Sequence changes in a minibinder against an N-acetyltransferase

The binder covered a surface of the target, an N-acetyltransferase, built mainly from strands and loops. Nonpolar methionine, leucine, valine and proline side chains lay there among polar and charged ones.

Target sequence: MEPVPRVRRLQPSDWRLLREVRLEMLKDTPMAYVESLESARRQTDTQWQERAAAMSGNCSLTLVADAGQDGSTFCGLMRVVVKDRQSTEKPLQAMLLSVYVAPGHRGLGLADELLNEACKAASEELAAGSIQLGVHEDNSRALAFYRRHGFETTGASRPYPQDTSKLELTMERQLS

Starting binder, 74 residues: MVKLSISDLKEIYIKLRDFLKDFSRVPGIVLEEDIKAFLRDQFKDSDISEDDYNELYQQLKDFLEKRDFLVVEG

Predicted structure:
């Protein structure tokens, strides 16, 4: 029986696996991210170690889908960020970033599992009362996916960075 | 080298804040992509290199972090 990807937390020691999945994301869908593949490939081991630490730090947690039998490959990730876990201004607002599922793993419920775990962790561990994200206006599959998970458009938008003739829409979910 | 004074950075910060006000605003968090989009808009009529854009990004990022902003990659 083939192993099923396991959703878990990114750890700072995962920086090599993070680098590989980030390079895959940028290669696979270069218009979905502002960071270029070329720029990311020039980053040093130390810079990737710092990125992994920041994604697992006090203001952030990251869910990864570990596809390797020995944990050698990530096939998905979603990052949650808040500004200040110790803020007295409640409730906190979170941001969902770095959403990716590898093409060979799409349509199998992995994105649903990642998002469920991300929203649960945002509420329970980061004390977030709401969570926001951006979606390309033409990405009807993503819009439907997020609506299924309780997200709605806020009415806020901006020109899409990689094509200013299009919009990136803000969606938000209340986490209560 | 492109180097901005503190006064220049404060002016640019105000313009950045205005640029971002109608998009995904979580207090105290700024996306790398938003800074870069803003800088490309601010310098669209300038003939500066990709290295100059990266330097300007680093200066603005450092300025924001000193003002207790969290700058993150998308």

All structures, and the effect of every replacement, came from prediction rather than measurement.

At the start, binder Val26, Ile29, Leu31 and Val72 together covered target Met95 and Leu97. Binder Asp68 and Leu70 met target Lys83, while Glu33 and Asp34, in the binder's second helix, formed salt bridges with target Arg158.

Trial 1. The Ser24Ala, Val26Met variant was predicted to engage the target far less strongly than the starting design did. In the original binder loop, Ser24 hydrogen-bonded to target Gln132 and Val26 rested against target Gln93 and Met95. Losing the hydroxyl or crowding that site may have hurt, but the variant could not be placed reliably, and neither replacement could be singled out.

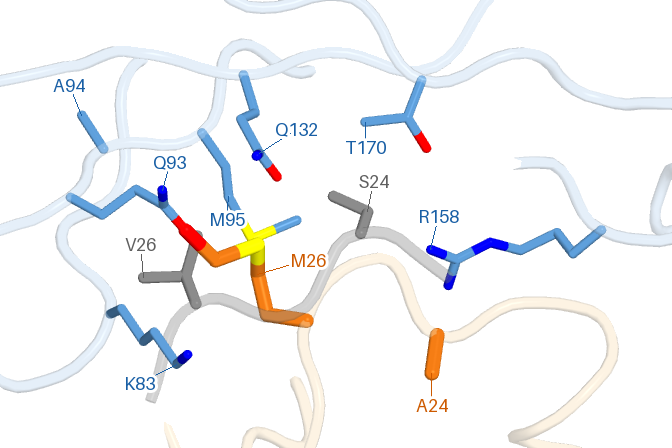
Val26Met and Ser24Ala near target Gln93, Met95 and Gln132, with old side chains gray, new ones orange and target residues blue. Throughout, dashed lines are the polar contacts of just the one model drawn; the description keeps to bonds found in a majority of the models.

Trial 2. Against the starting design, the Phe23Trp, Val26Asp, Glu33Ser variant lost heavily on predicted affinity. Binder Phe23 had lain against target Ser157, Arg158 and Glu168, and binder Glu33 had paired with that arginine. No dependable complex emerged. A charge at position 26, beside target Met95, was one plausible cost among the three changes.

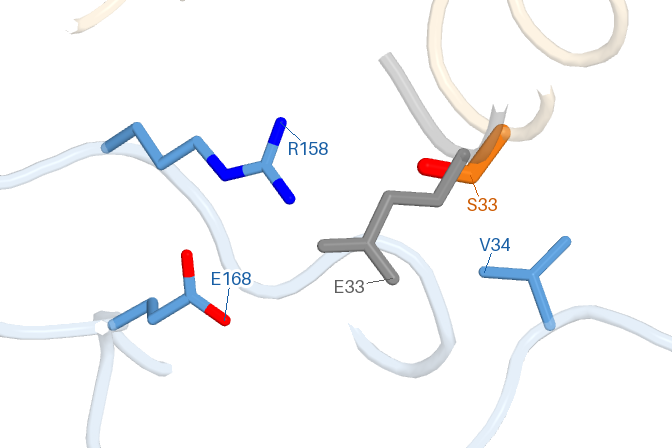
Glu33Ser with target Val34, Arg158 and Glu168.

Trial 3. With Ser24Ala, Asp34Asn and Glu73Ile made, binding was expected to be much poorer. The replacements removed the hydroxyl that bonded to target Gln132 and a charge that paired with target Arg158, whereas binder Glu73 had only grazed the target. The variant's placement was uncertain, so which change mattered remained open.

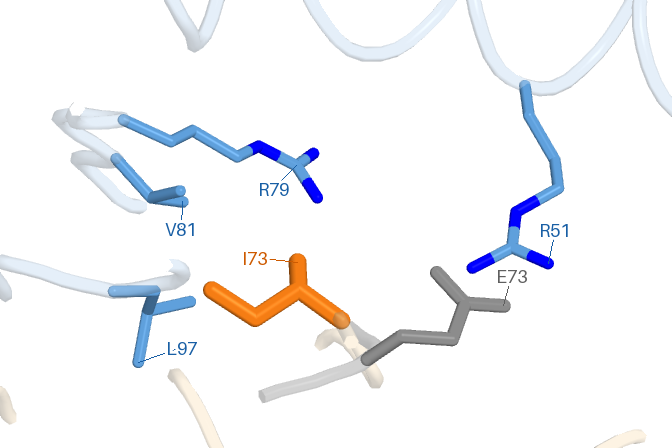
Glu73Ile, laid onto the earlier design's pose, near target Arg51, Arg79 and Leu97.

Trial 4. For Ile29Leu, the prediction was roughly unchanged binding, and the starting design was kept. In the binder's first strand, isoleucine had touched target Val81, Val82, Lys83 and Met95. Leucine retained only Val81, but binder Arg25 now leaned on Met95, which may have compensated.

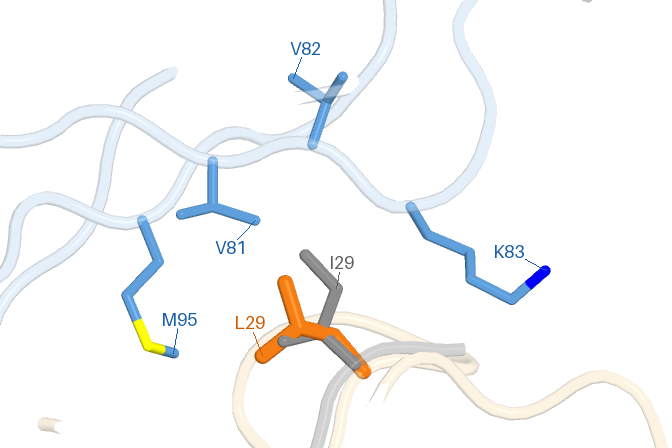
Ile29Leu with target Val81, Val82, Lys83 and Met95.

Trial 5. The computed verdict on Phe23Leu, Pro27Phe and Leu31Ala was greatly reduced binding. Binder Leu31 had covered target Met95 and Leu97, and alanine was probably too short to do so. That remained a guess, since three residues changed together and no trustworthy bound arrangement was found.

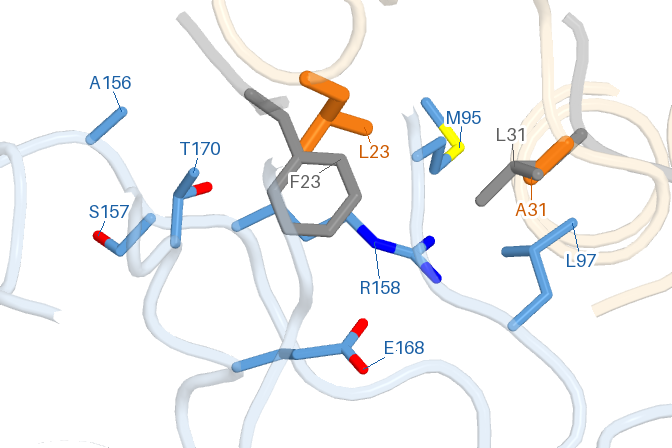
Phe23Leu and Leu31Ala, laid onto the earlier design's pose, near target Met95, Leu97 and Arg158.

Trial 6. The binder bearing Leu70Asp was predicted to stick about as well as the starting design, which stayed the best design so far. Leucine, in the binder's second strand, had rested on target Lys83. Aspartate added a salt bridge to that lysine and a hydrogen bond to the backbone of target Asp84, but repulsion between the two aspartates may have offset those gains.

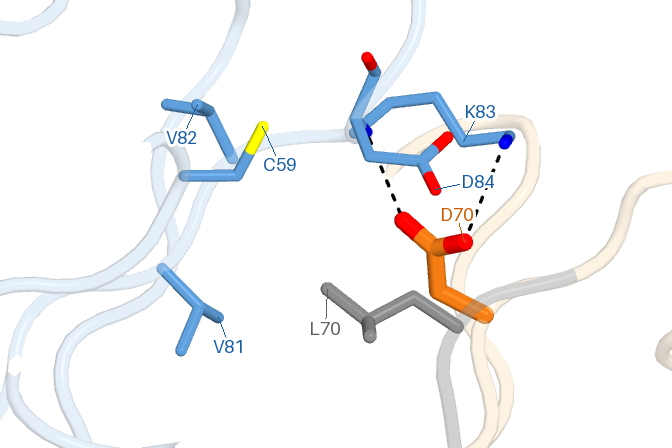
Leu70Asp with target Cys59, Lys83 and Asp84.

Trial 7. The Ile29Tyr, Ala37Gln variant was modelled as engaging the target much less strongly than the starting design did. Binder Ala37 had made no lasting contact, whereas Ile29 sat among several target residues. A tyrosine ring may have been too bulky there, although no reliable complex was available to show it.

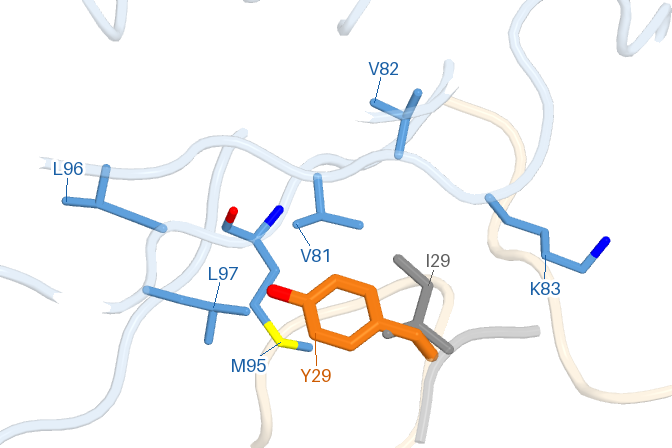
Ile29Tyr, laid onto the earlier design's pose, near target Val81, Lys83 and Met95.

Trial 8. Against the starting design, the Lys36Tyr, Ala37Leu variant won by a wide margin on predicted affinity, and both replacements were carried forward. In the binder's second helix, Tyr36 settled against target Val34, which lysine had only brushed, and Leu37 reached target Pro159. Binder Glu33 also gained contact with target Pro161. Burying more nonpolar surface probably helped, though the credit could not be divided.

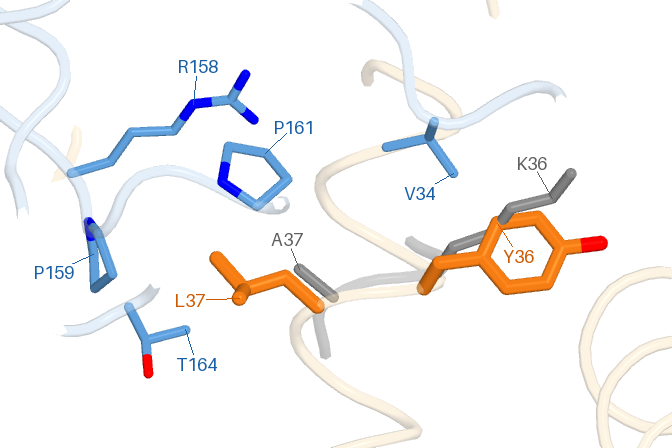
Ala37Leu and Lys36Tyr with target Val34, Pro159 and Pro161.

Trial 9. With Leu70Asp made in this new background, binding was expected to be poorer than for the best design so far. Aspartate made much the same polar contacts as in trial 6. Here, however, the leucine it replaced touched target Cys59 as well as Lys83, so there may have been more to lose.

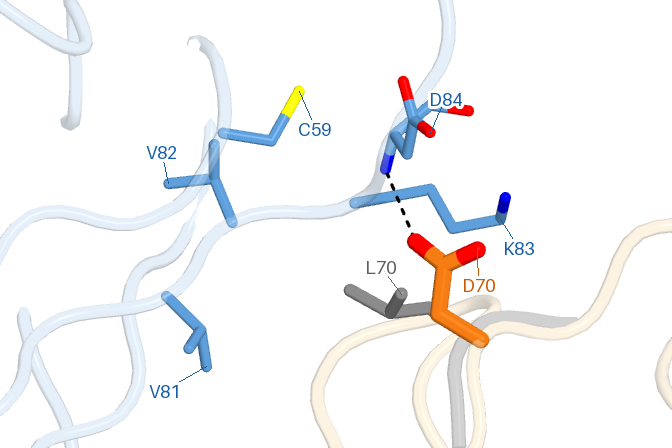
Leu70Asp beside target Cys59, Lys83 and Asp84.

Trial 10. For Leu37Tyr, the prediction was weakened binding relative to the best design so far. Tyrosine kept leucine's contact with target Pro159 and added target Thr164, so lost packing did not explain the result. Binder Glu33 now lay close to target Glu168, a possible source of repulsion.

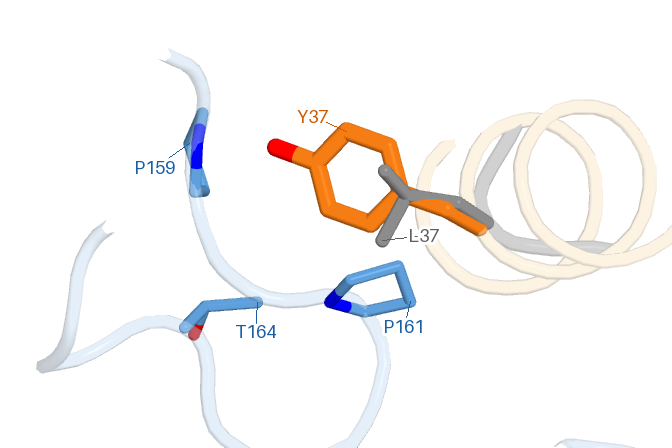
Leu37Tyr with target Pro159, Pro161 and Thr164.

Trial 11. The computed verdict on Pro27Phe was reduced binding. Neither side chain made much contact from this binder loop, yet binder Leu37 came away from target Pro159, and binder Leu70 from target Lys83. Proline restricts the backbone and may have helped to position the rest of the interface.

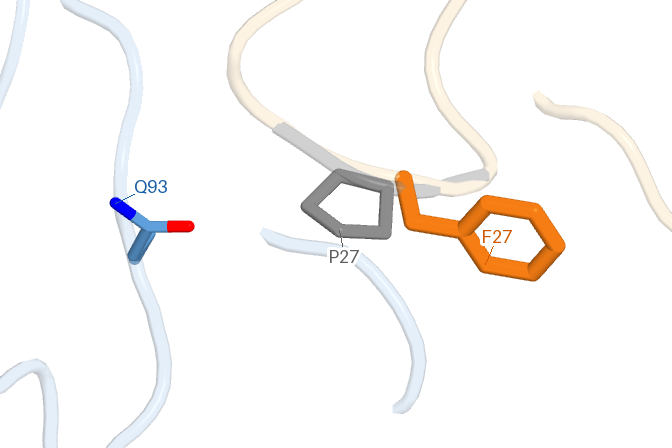
Pro27Phe with target Gln93.

Trial 12. The binder bearing Val26Leu was predicted to stick less well than the best design so far. Leucine kept valine's contacts with target Gln93 and Met95 and added target Ala94 and Gln132. The contacts did not account for the loss; perhaps the compact, beta-branched valine suited the loop better.

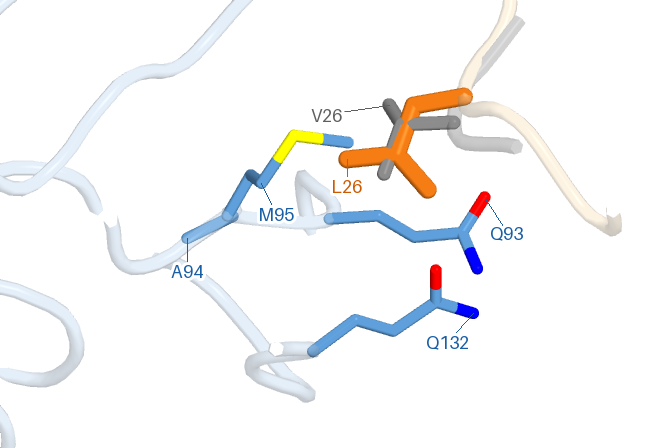
Val26Leu with target Gln93, Ala94, Met95 and Gln132.

Trial 13. The Gly28Pro variant was predicted to engage the target far less strongly than the best design so far did. Binder Gly28 had only skimmed target Lys83, and the variant found no well-defined placement. Glycine allows backbone angles that proline forbids, so the loop leading into the first strand may have been distorted.

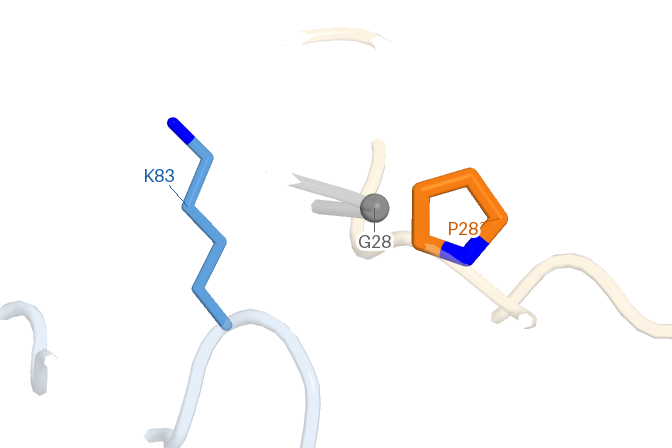
Gly28Pro with target Lys83.

Trial 14. Against the best design so far, the Ile29Asp, Leu70Tyr variant lost badly on predicted affinity. The binder shifted: its Asp29 exchanged isoleucine's contacts with target Val82, Lys83 and Met95 for a salt bridge to target Arg85, while position 70 left target Cys59 and Lys83 for Arg79 and Arg85. Binder Val26, Leu31 and Asp68 also lost contacts, and new ones elsewhere apparently did not compensate. A charge in the largely nonpolar site at 29 was a plausible, unisolated cause.

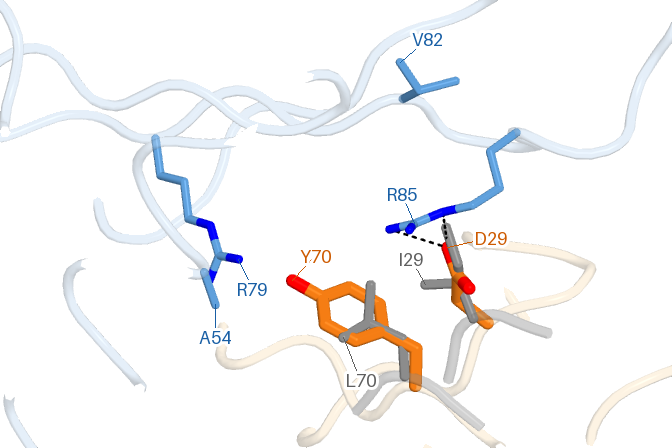
Leu70Tyr and Ile29Asp, with the old binder laid onto the new pose, near target Arg79, Val82 and Arg85.

Trial 15. With Phe23Leu made, binding was expected to be comparable, and the replacement was not kept. Phenylalanine, in the binder's first helix, had touched target Arg158 and Pro159, while leucine touched only Arg158. The aromatic ring therefore seemed to contribute little.

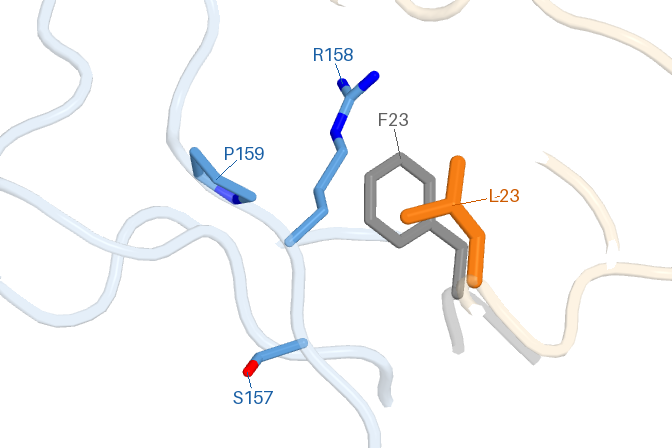
Phe23Leu with target Ser157, Arg158 and Pro159.

Trial 16. For Phe23Ala, Ser24Gly and Gln42Tyr, the prediction was improved binding, and all three were carried forward. Binder Ala23 traded the ring's contacts for a backbone hydrogen bond to target Thr170. Binder Gly24 made another to target Gln132, which serine had scarcely reached in this background. Position 42 had no consistent target contact before or after. Smaller residues may have let the backbone approach more closely, though no replacement was tested alone. Binder Glu33 also moved near target Glu168.

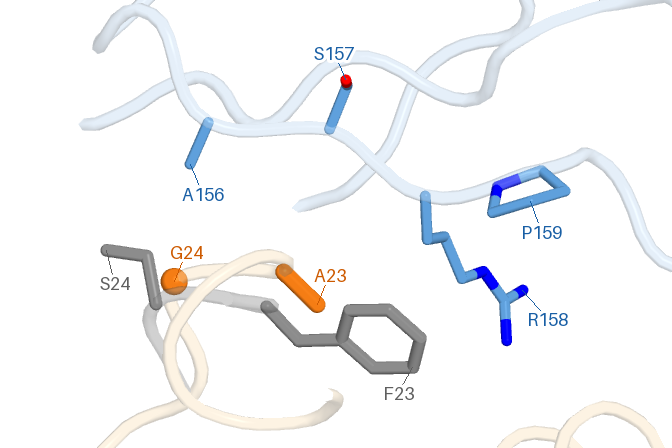
Phe23Ala and Ser24Gly with target Ala156, Ser157, Arg158 and Pro159.

Trial 17. The computed verdict on Glu33Ser was improved binding, and it was kept. Serine maintained contact with target Val34 and replaced the salt bridge to target Arg158 with a hydrogen bond. Being neutral, it probably relieved repulsion from target Glu168. Binder Arg25 also gained contact with target Met95, and binder Leu37 with target Arg158. The same replacement had been part of trial 2, a reminder that a losing combination said little about each member.

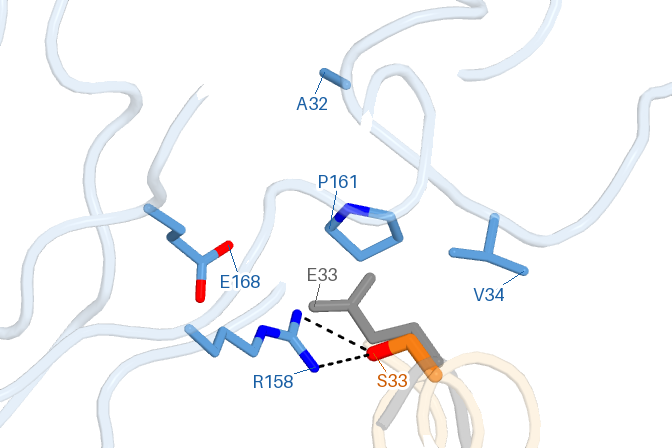
Glu33Ser with target Val34, Arg158, Pro161 and Glu168.

The best design overall came from trial 17. It carried Phe23Ala, Ser24Gly, Glu33Ser, Lys36Tyr, Ala37Leu and Gln42Tyr, and was predicted to bind far better than the start, with a confidently modelled interface.

Final sequence: MVKLSISDLKEIYIKLRDFLKDAGRVPGIVLESDIYLFLRDYFKDSDISEDDYNELYQQLKDFLEKRDFLVVEG

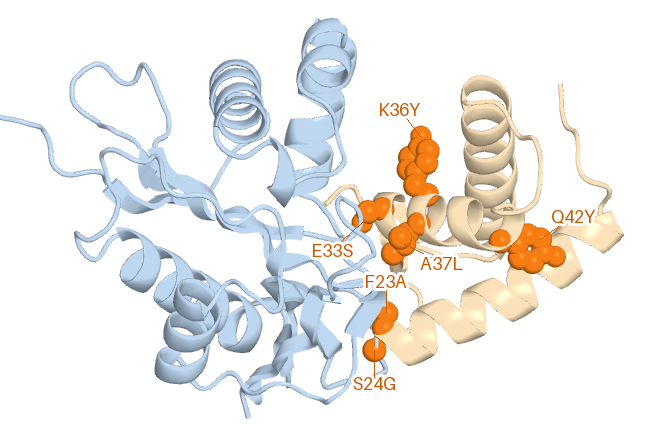
The whole final complex, with the target pale blue, the binder pale orange and side chains that differ from the start as orange spheres.

The predictions favored a binder with aliphatic side chains at 26, 29, 31 and 72 over the patch around target Met95 and Leu97, with valine preferred at 26 and either isoleucine or leucine accepted at 29. Binder Asp68 and Leu70 held target Lys83. In the second helix, they favored Tyr36 together with Leu37, the latter on target Pro159. Near target Arg158 and Glu168, the preferred arrangement kept the salt bridge from binder Asp34 and placed a small, neutral, polar residue at 33. Small residues at 23 and 24, introduced alongside Tyr42, went with backbone hydrogen bonds to target Thr170 and Gln132.

The predictions disfavored tyrosine at 37, aspartate at 70 once leucine reached target Cys59, and phenylalanine at 27 or proline at 28 in the binder's Pro27–Gly28 loop. Less certainly, because those replacements came in groups, they also argued against charge at 26 or 29, a large ring at 29 and a short side chain at 31.